The starting design was a nanobody modelled against a Mov34/MPN/PAD-1 family protein from Bacillaceae, lying across a helix with CDR3 reaching into the hydrophobic surface beside it. Every structure and outcome here was predicted by computer, and no binding was measured.

Target sequence: MSDKDIIIPQSIYSELIEKNRDLLPFEGCGILSGSNRYVKTAWYLDNELRSPNRFFVNKQIVEDTVMKIQEKQEDILAVYHTHPNTSAIPSSLDLKNHIDNEIDMVIISFKYKEPILKWYSIHGVKYAERLFLIDKL

Starting nanobody: QVKLQESGGGLVQPGESLTLSCAVSVRLSLLNSVGWYRQAPGKQREMVASIYRSGSINYLDSVKGRFTVSRDNTKNTVKLQMNSLKPEDTAIYYCNAILYPLQGRYDYWGQGTQVTVSS

This is the structural model for those sequences.
């Protein structure tokens, strides 16, 4: 269990919002990597389903991304996906498909004009919001 | 690209010990779990010991107290210390890794190493 706050650089936070806004009405998805709960890299992965409420990423893309994360000497901190039309709350399907409790889940909602990003720890069918700080550097 | 290579199998007498080692081509912290399975002739492959990203460990009940799994994150190796070996431990032992950062689960296997405990 980690006691440290999660830190997202402002540049990465802004990029996450804008790149995934450009994918609407389809779900975006990807990986957030870094070290010591500091996000260093966002990996924007191609959602092959082109769907507003489901995502799937090709195995080779996932493996290639993990190799790049290794090359950067980073760790996987979270996986993210977007909710184009619903709130930033994990669905039952999101929870079912998220079986690694040591990787957090990030959801970006575009339901309202101002996007909402939430960071969650996942424990089976339960989840808890984690606080994060935006680092303006 | 994830590759696993086992070593350390052999023929031993009952009560003796062996150490199996598995070299993994990626940092263990990028994997959901690493561990050992075994398959005896005519039996289904079964989990022997798994160590998860969190450090949590599961053992097959029949090896608990006799086998110890460990990992070395610096060397990217997973070891299985097998003490008090019994003839029923005779099997091919496979190193296993699971990669699961998204909605896909990908299992990776070594080629296996034979452990034979004479009766």
């Amino acid at each position: 269990m980690s006691d440290k706050d999660i830190i997202i650089p402002q540049s990465i936070y802004s990029e996450l919002i804008e790149k995934n806004r450009d994918l609407l009405p389809f779900e975006g998805c990807g990986i957030l990597s870094g070290s010591n709960r500091y996000v260093k890299t966002a990996w924007y992965l191609d959602n092959e389903l082109r769907s507003p409420n489901r995502f799937f990423v090709n195995k080779q893309i996932v493996e290639d991304t993990v190799m790049k994360i290794q090359e950067k000497q980073e760790d996987i901190l979270a996986v993210y996906h977007t909710h184009p039309n619903t709130s930033a709350i994990p669905s039952s399907l999101d929870l079912k498909n998220h079986i690694d409790n040591e990787i957090d889940m990030v959801i970006i909602s575009f339901k309202y004009k101002e996007p909402i990003l939430k960071w969650y720890s996942i424990h089976g069918v339960k989840y808890a919001e984690r606080l994060f700080l935006i680092d303006k550097l | 690209q994830v590759k696993l290579q086992e070593s350390g199998g052999g023929l031993v007498q009952p009560g003796e010990s062996l150490t199996l080692s598995c070299a993994v081509s990626v940092r263990l912290s990028l994997l959901n779990s690493v561990g050992w399975y075994r398959q005896a002739p005519g039996k289904q492959r079964e989990m022997v010991a798994s160590i998860y990203r969190s450090g949590s460990i599961n053992y097959l009940d029949s090896v608990k107290g006799r086998f110890t799994v460990s990992r070395d994150n610096t060397k990217n190796t997973v070891k299985l210390q097998m003490n008090s070996l019994k003839p029923e431990d005779t099997a091919i032992y496979y190193c296993n890794a699971i990669l699961y950062p998204l909605q896909g689960r990908y299992d990776y296997w070594g080629q296996g190493t034979q452990v034979t405990v004479s009766s």

Numbering is sequential along each chain, not an antibody scheme. In CDR1, L30 lay against target V66, Q70 and I76, while R27 formed a salt bridge with target D75. In CDR2, R53 paired with target D100. CDR3 laid L99, P101 and Y106 along the helix and set L102 against target strand residues I31 and V79.

The first mutant, L30→Y/L99→R, scored far below the starting design. It could not be placed reliably on the target. Both leucines had touched target V66, so a charge beside that nonpolar side chain was one plausible cause.

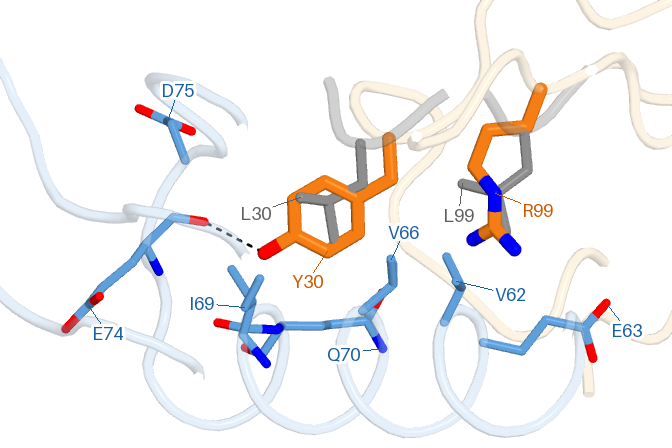
L30→Y/L99→R near target V66 and Q70, with old side chains gray, new ones orange and target residues blue. In every panel, a dashed line is a polar contact in that particular model; the text counts only contacts that most of the models share.

L30→I/Y106→S came out far behind the starting design. Isoleucine kept target V66 but lost Q70 and I76, perhaps because it branches closer to the backbone. Serine traded packing against target K59 and V62 for a hydrogen bond to E63, and binder Y100 lost its bonds to the target backbone.

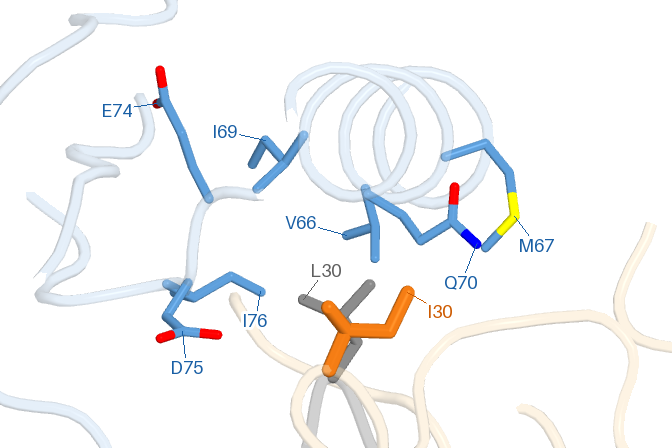
L30→I beside target V66, Q70 and I76.

L30→K/Y100→M was expected to be a much weaker binder than the starting design, and its position was unresolved. Lysine brought charge to a largely nonpolar patch, while methionine lacked the hydroxyl suited to bonding the backbone of target N97 and I99. Either could have mattered.

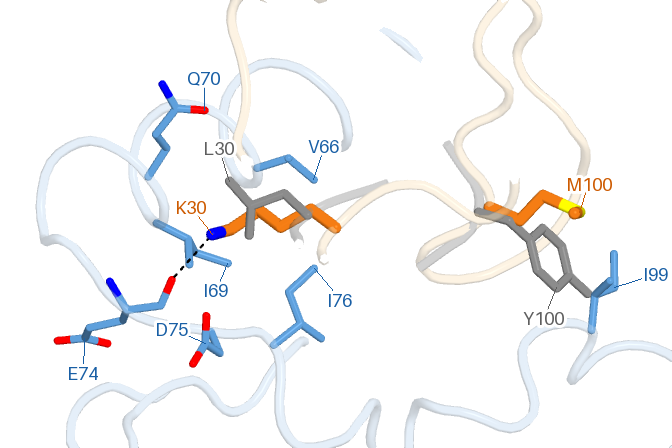
L30→K/Y100→M with target V66, I76 and I99.

With V26→L/S54→G/L99→F, the prediction hardly moved, and the starting design stayed. Leucine exchanged target M67 for V66, and phenylalanine added target I76. Against that, glycine nearly let go of target E102, and binder Y100 again lost its hydrogen bonds, so gains and losses may have cancelled.

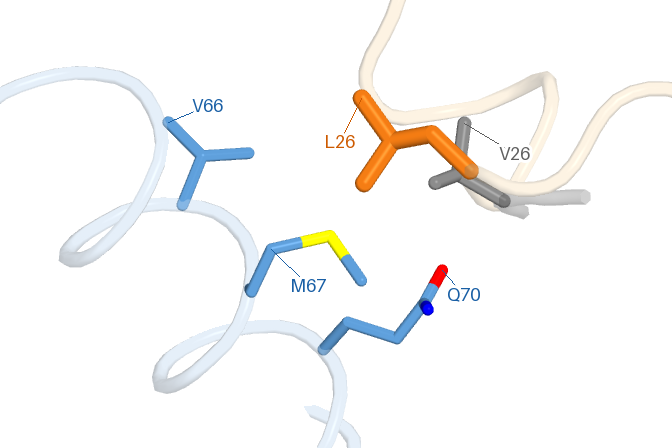
V26→L beside target V66, M67 and Q70.

The mutant L30→S/Y106→A fell far behind, with no dependable binding geometry. Both mutations shortened side chains that had covered the target helix, at V66 and Q70 and at K59 and V62, which probably left too little surface in contact.

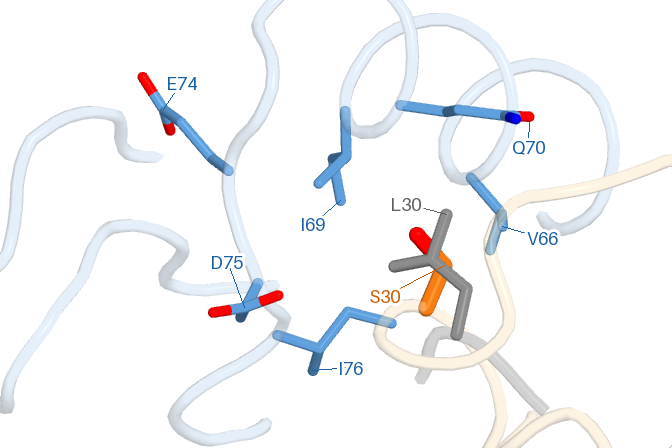
L30→S near target V66, Q70 and I76.

I98→V/Y106→T scored above the starting design and became the best design so far. The contacts did not explain why. Binder position 98 had no steady partner before or after, threonine only grazed target K59 where tyrosine had covered K59 and V62, and binder S29 lost its bond to target D75.

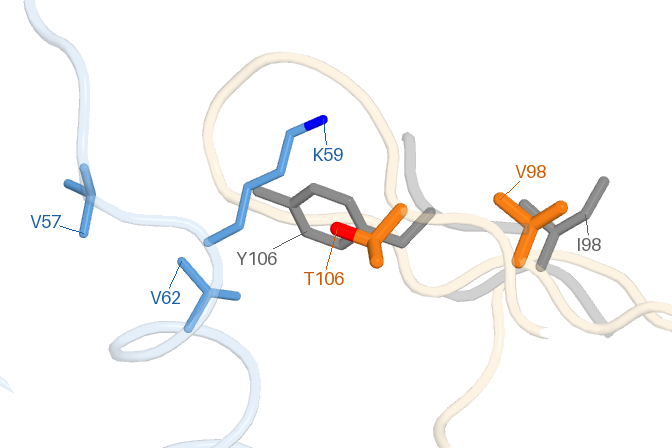
I98→V/Y106→T with target V57, K59 and V62.

Added to that design, S33→A/P101→L came out ahead and was carried forward. Leucine kept proline's contact with target V62 and extended to I76, plausibly filling nonpolar space between helix and strand. Binder S25 and Q103 gained hydrogen bonds to target Q70 and N97, respectively. Position 33 made no steady contact, though an indirect contribution remained possible.

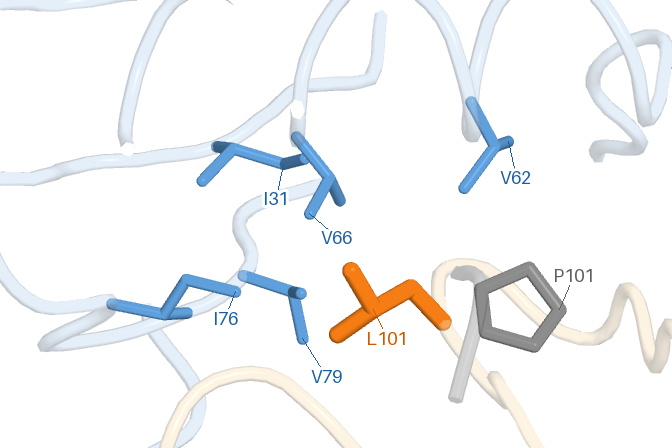
P101→L among target V62, I76 and V79.

L30→Y/S54→K finished level with the best design so far and was not kept. Tyrosine retained leucine's partners, added target I69 and bonded to the backbone of Q70 and E74. The lysine's backbone bonded to target E102, but binder N32 lost its bond to target D100. That tyrosine fitted here suggested L99→R had been the larger problem in the first mutant, although the backgrounds differed.

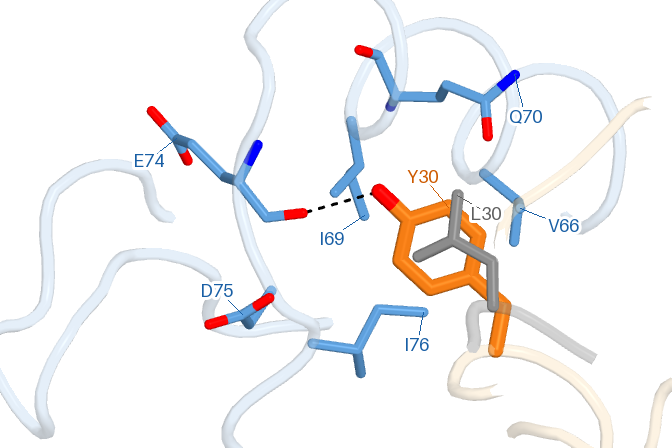
L30→Y beside target I69, Q70 and E74.

L101→A/Q103→G also scored about the same and was set aside. Alanine gave up target I76, and glycine lost the hydrogen bond to target N97. Binder L102 and G104, however, formed backbone-to-backbone bonds with target V57, so a more flexible loop may have compensated.

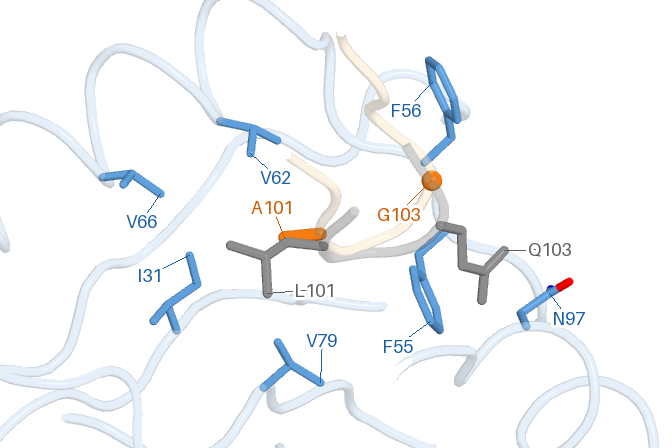
L101→A/Q103→G with target F55, V62 and N97.

A weaker binder was predicted for L30→M/L102→F. Both new side chains kept the old partners, with methionine adding target I69 and phenylalanine target C29. Yet binder L101 lost target I76, and binder Y100 its bond to target N97, as though the extra bulk had displaced the loop.

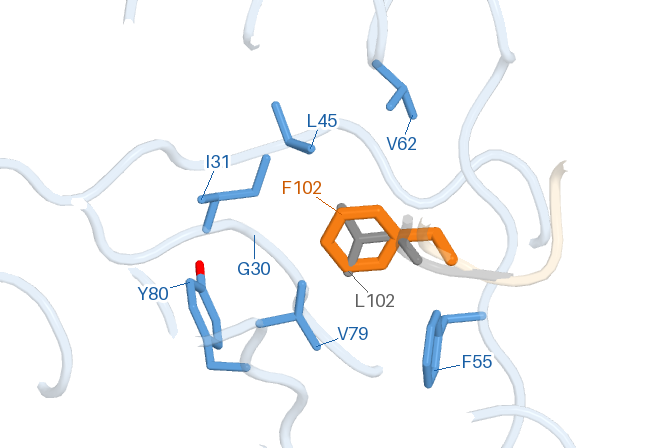
L102→F among target I31, L45, F55 and V79.

Y52→L/L101→P came out behind the best design so far. Restoring proline removed the contact with target I76, and binder Q103 lost its bond to target N97. This fitted a useful role for L101, although position 52, which had no steady target contact, could have acted indirectly.

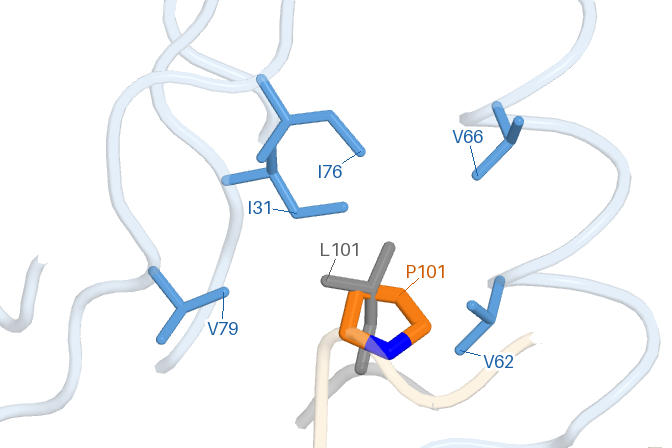
L101→P near target V62 and I76.

L99→F/L101→S scored far below the best design so far and settled into no clear orientation. The leucines had covered target V62, E63, V66 and I76. Since F99 and A101 had each been tolerated in other mutants, a polar serine in these nonpolar surroundings, or the combination, was the likelier cause.

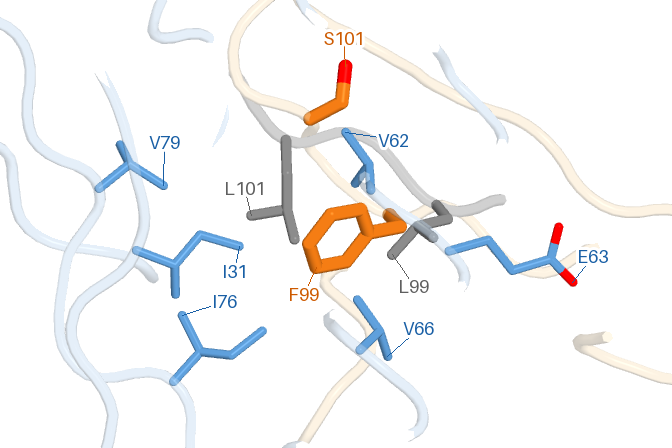
L99→F/L101→S with target V62, V66 and I76.

N32→H/Y100→A/Q103→G was expected to be a stronger binder and became the best design so far. Histidine preserved the hydrogen bond to target D100. Alanine still touched target I99, but the bonds from positions 100 and 103 to target N97 disappeared. Meanwhile binder L101 gained target V79 and I103, suggesting that smaller neighbours let it sit deeper, though no mutation could be credited alone.

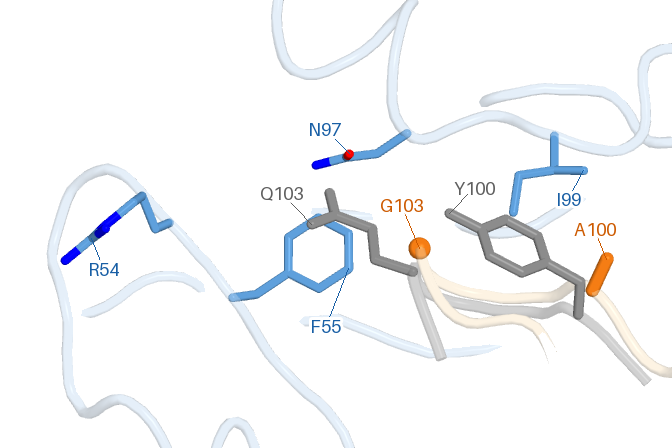
Y100→A/Q103→G beside target F55, N97 and I99.

On that background, R27→N/L30→F/Y108→N came out far behind. Phenylalanine added target I69, but N27 lost the salt bridge to target D75 and the bond to the E74 backbone, while N108 scarcely reached target E63. Losing these polar links probably outweighed any extra packing.

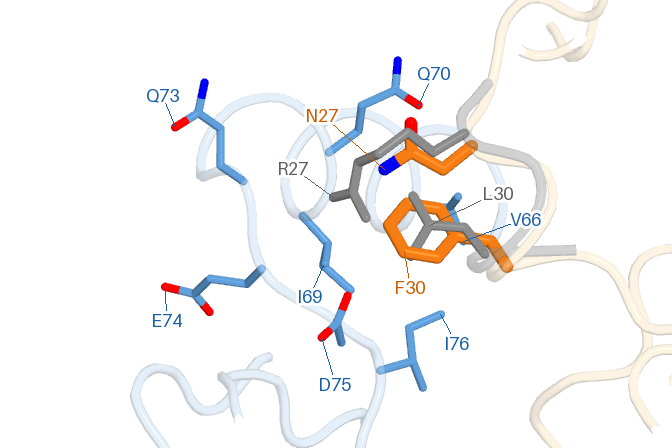
R27→N/L30→F near target I69, E74 and D75.

The prediction put R27→Y/L30→K/T106→R far below the best design so far. Tyrosine could not replace the salt bridge to target D75. Lysine bonded to the backbone of target E74 but lost Q70, and the new arginine rested against target K59, where like charges may have been unfavourable.

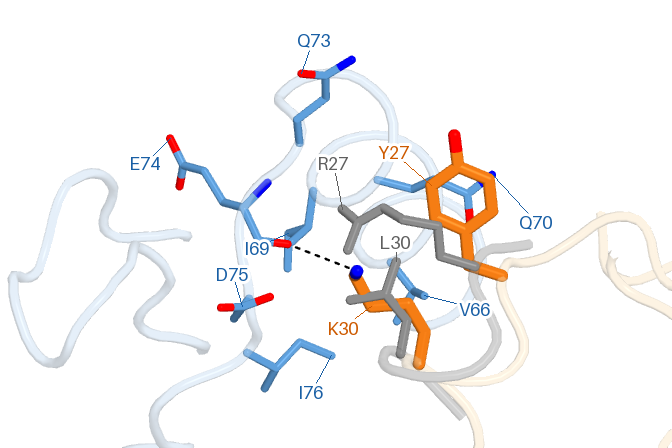
R27→Y/L30→K with target Q70, E74 and D75.

S54→E/L99→I made little difference to the prediction and was not retained. Glutamate touched target E102 as serine had, despite their like charges, and isoleucine kept target V66 while losing E63. Both positions appeared to allow some variation.

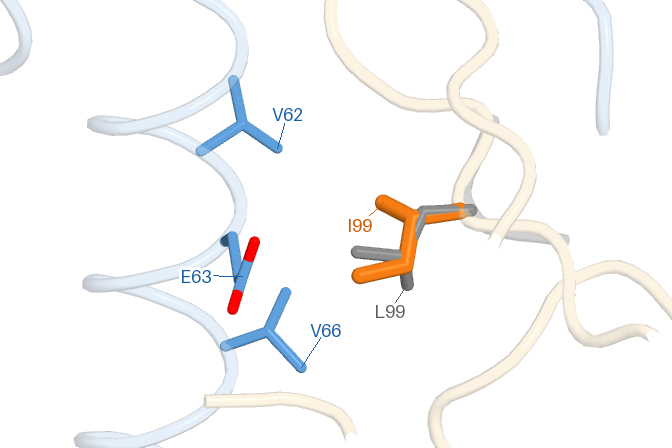
L99→I beside target V62, E63 and V66.

R53→Y/L102→V was predicted to bind much more weakly. Tyrosine kept target E102 but lost I103 and the salt bridge with D100. The shorter valine exchanged target G30 and V79 for C29, L45 and V57, and binder L101 lost target I103. Either mutation could have been responsible.

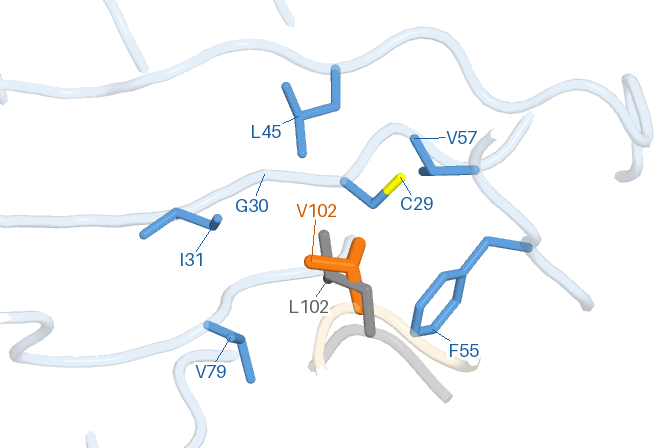
L102→V among target C29, I31, F55 and V79.

L30→E/R53→Y/S54→N scored far below the best design so far. Glutamate lost target V66 and Q70 and sat close to the negative charge of D75. Tyrosine again gave up the salt bridge to target D100, binder H32 lost its bond there too, and asparagine only brushed target E102. Adding an acid while removing a base probably suited this acidic surface poorly.

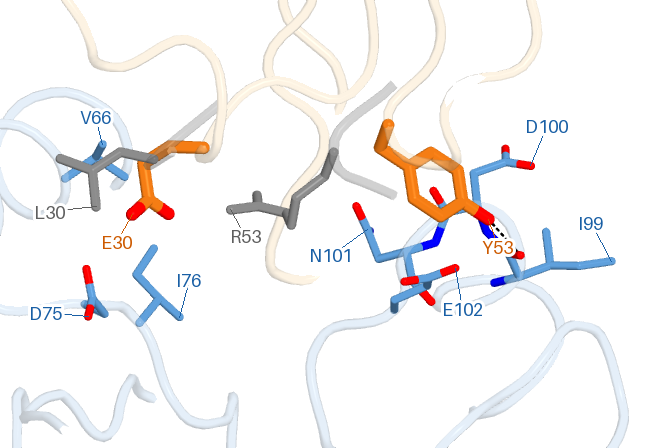
L30→E/R53→Y with target D75, D100 and E102.

The best design overall combined N32→H/S33→A/I98→V/Y100→A/P101→L/Q103→G/Y106→T. It came out far ahead of the starting design, with a confidently predicted interface.

Final nanobody: QVKLQESGGGLVQPGESLTLSCAVSVRLSLLHAVGWYRQAPGKQREMVASIYRSGSINYLDSVKGRFTVSRDNTKNTVKLQMNSLKPEDTAIYYCNAVLALLGGRTDYWGQGTQVTVSS

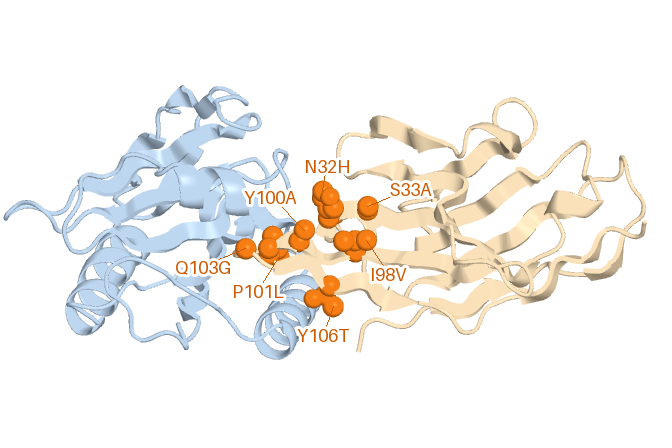
The final complex, with the target pale blue, the binder pale orange and side chains that differ from the start as orange spheres.

The predictions favored a hydrophobic centre with polar anchors around it. Leucines carried that centre: binder L30 on target V66, Q70 and I76, L99 on the helix at V66, L101 between target V62, I76, V79 and I103, and L102 against target I31, F55 and V79. At the edges, the favored design had arginines at 27 and 53 facing target D75 and D100, with binder H32 and Y108 hydrogen bonding to target D100 and E63. Small side chains at binder positions 100, 103 and 106 accompanied the gains, and position 54 accepted varied chemistry.

Because mutations always came in groups, the cautions remain inferences. The predictions argued against charged or small polar residues at binder positions 30, 99 and 101, against replacing either anchoring arginine, and against resizing L102. Larger side chains often touched more of the target without scoring higher, so added bulk should be judged by whether the surrounding contacts survive.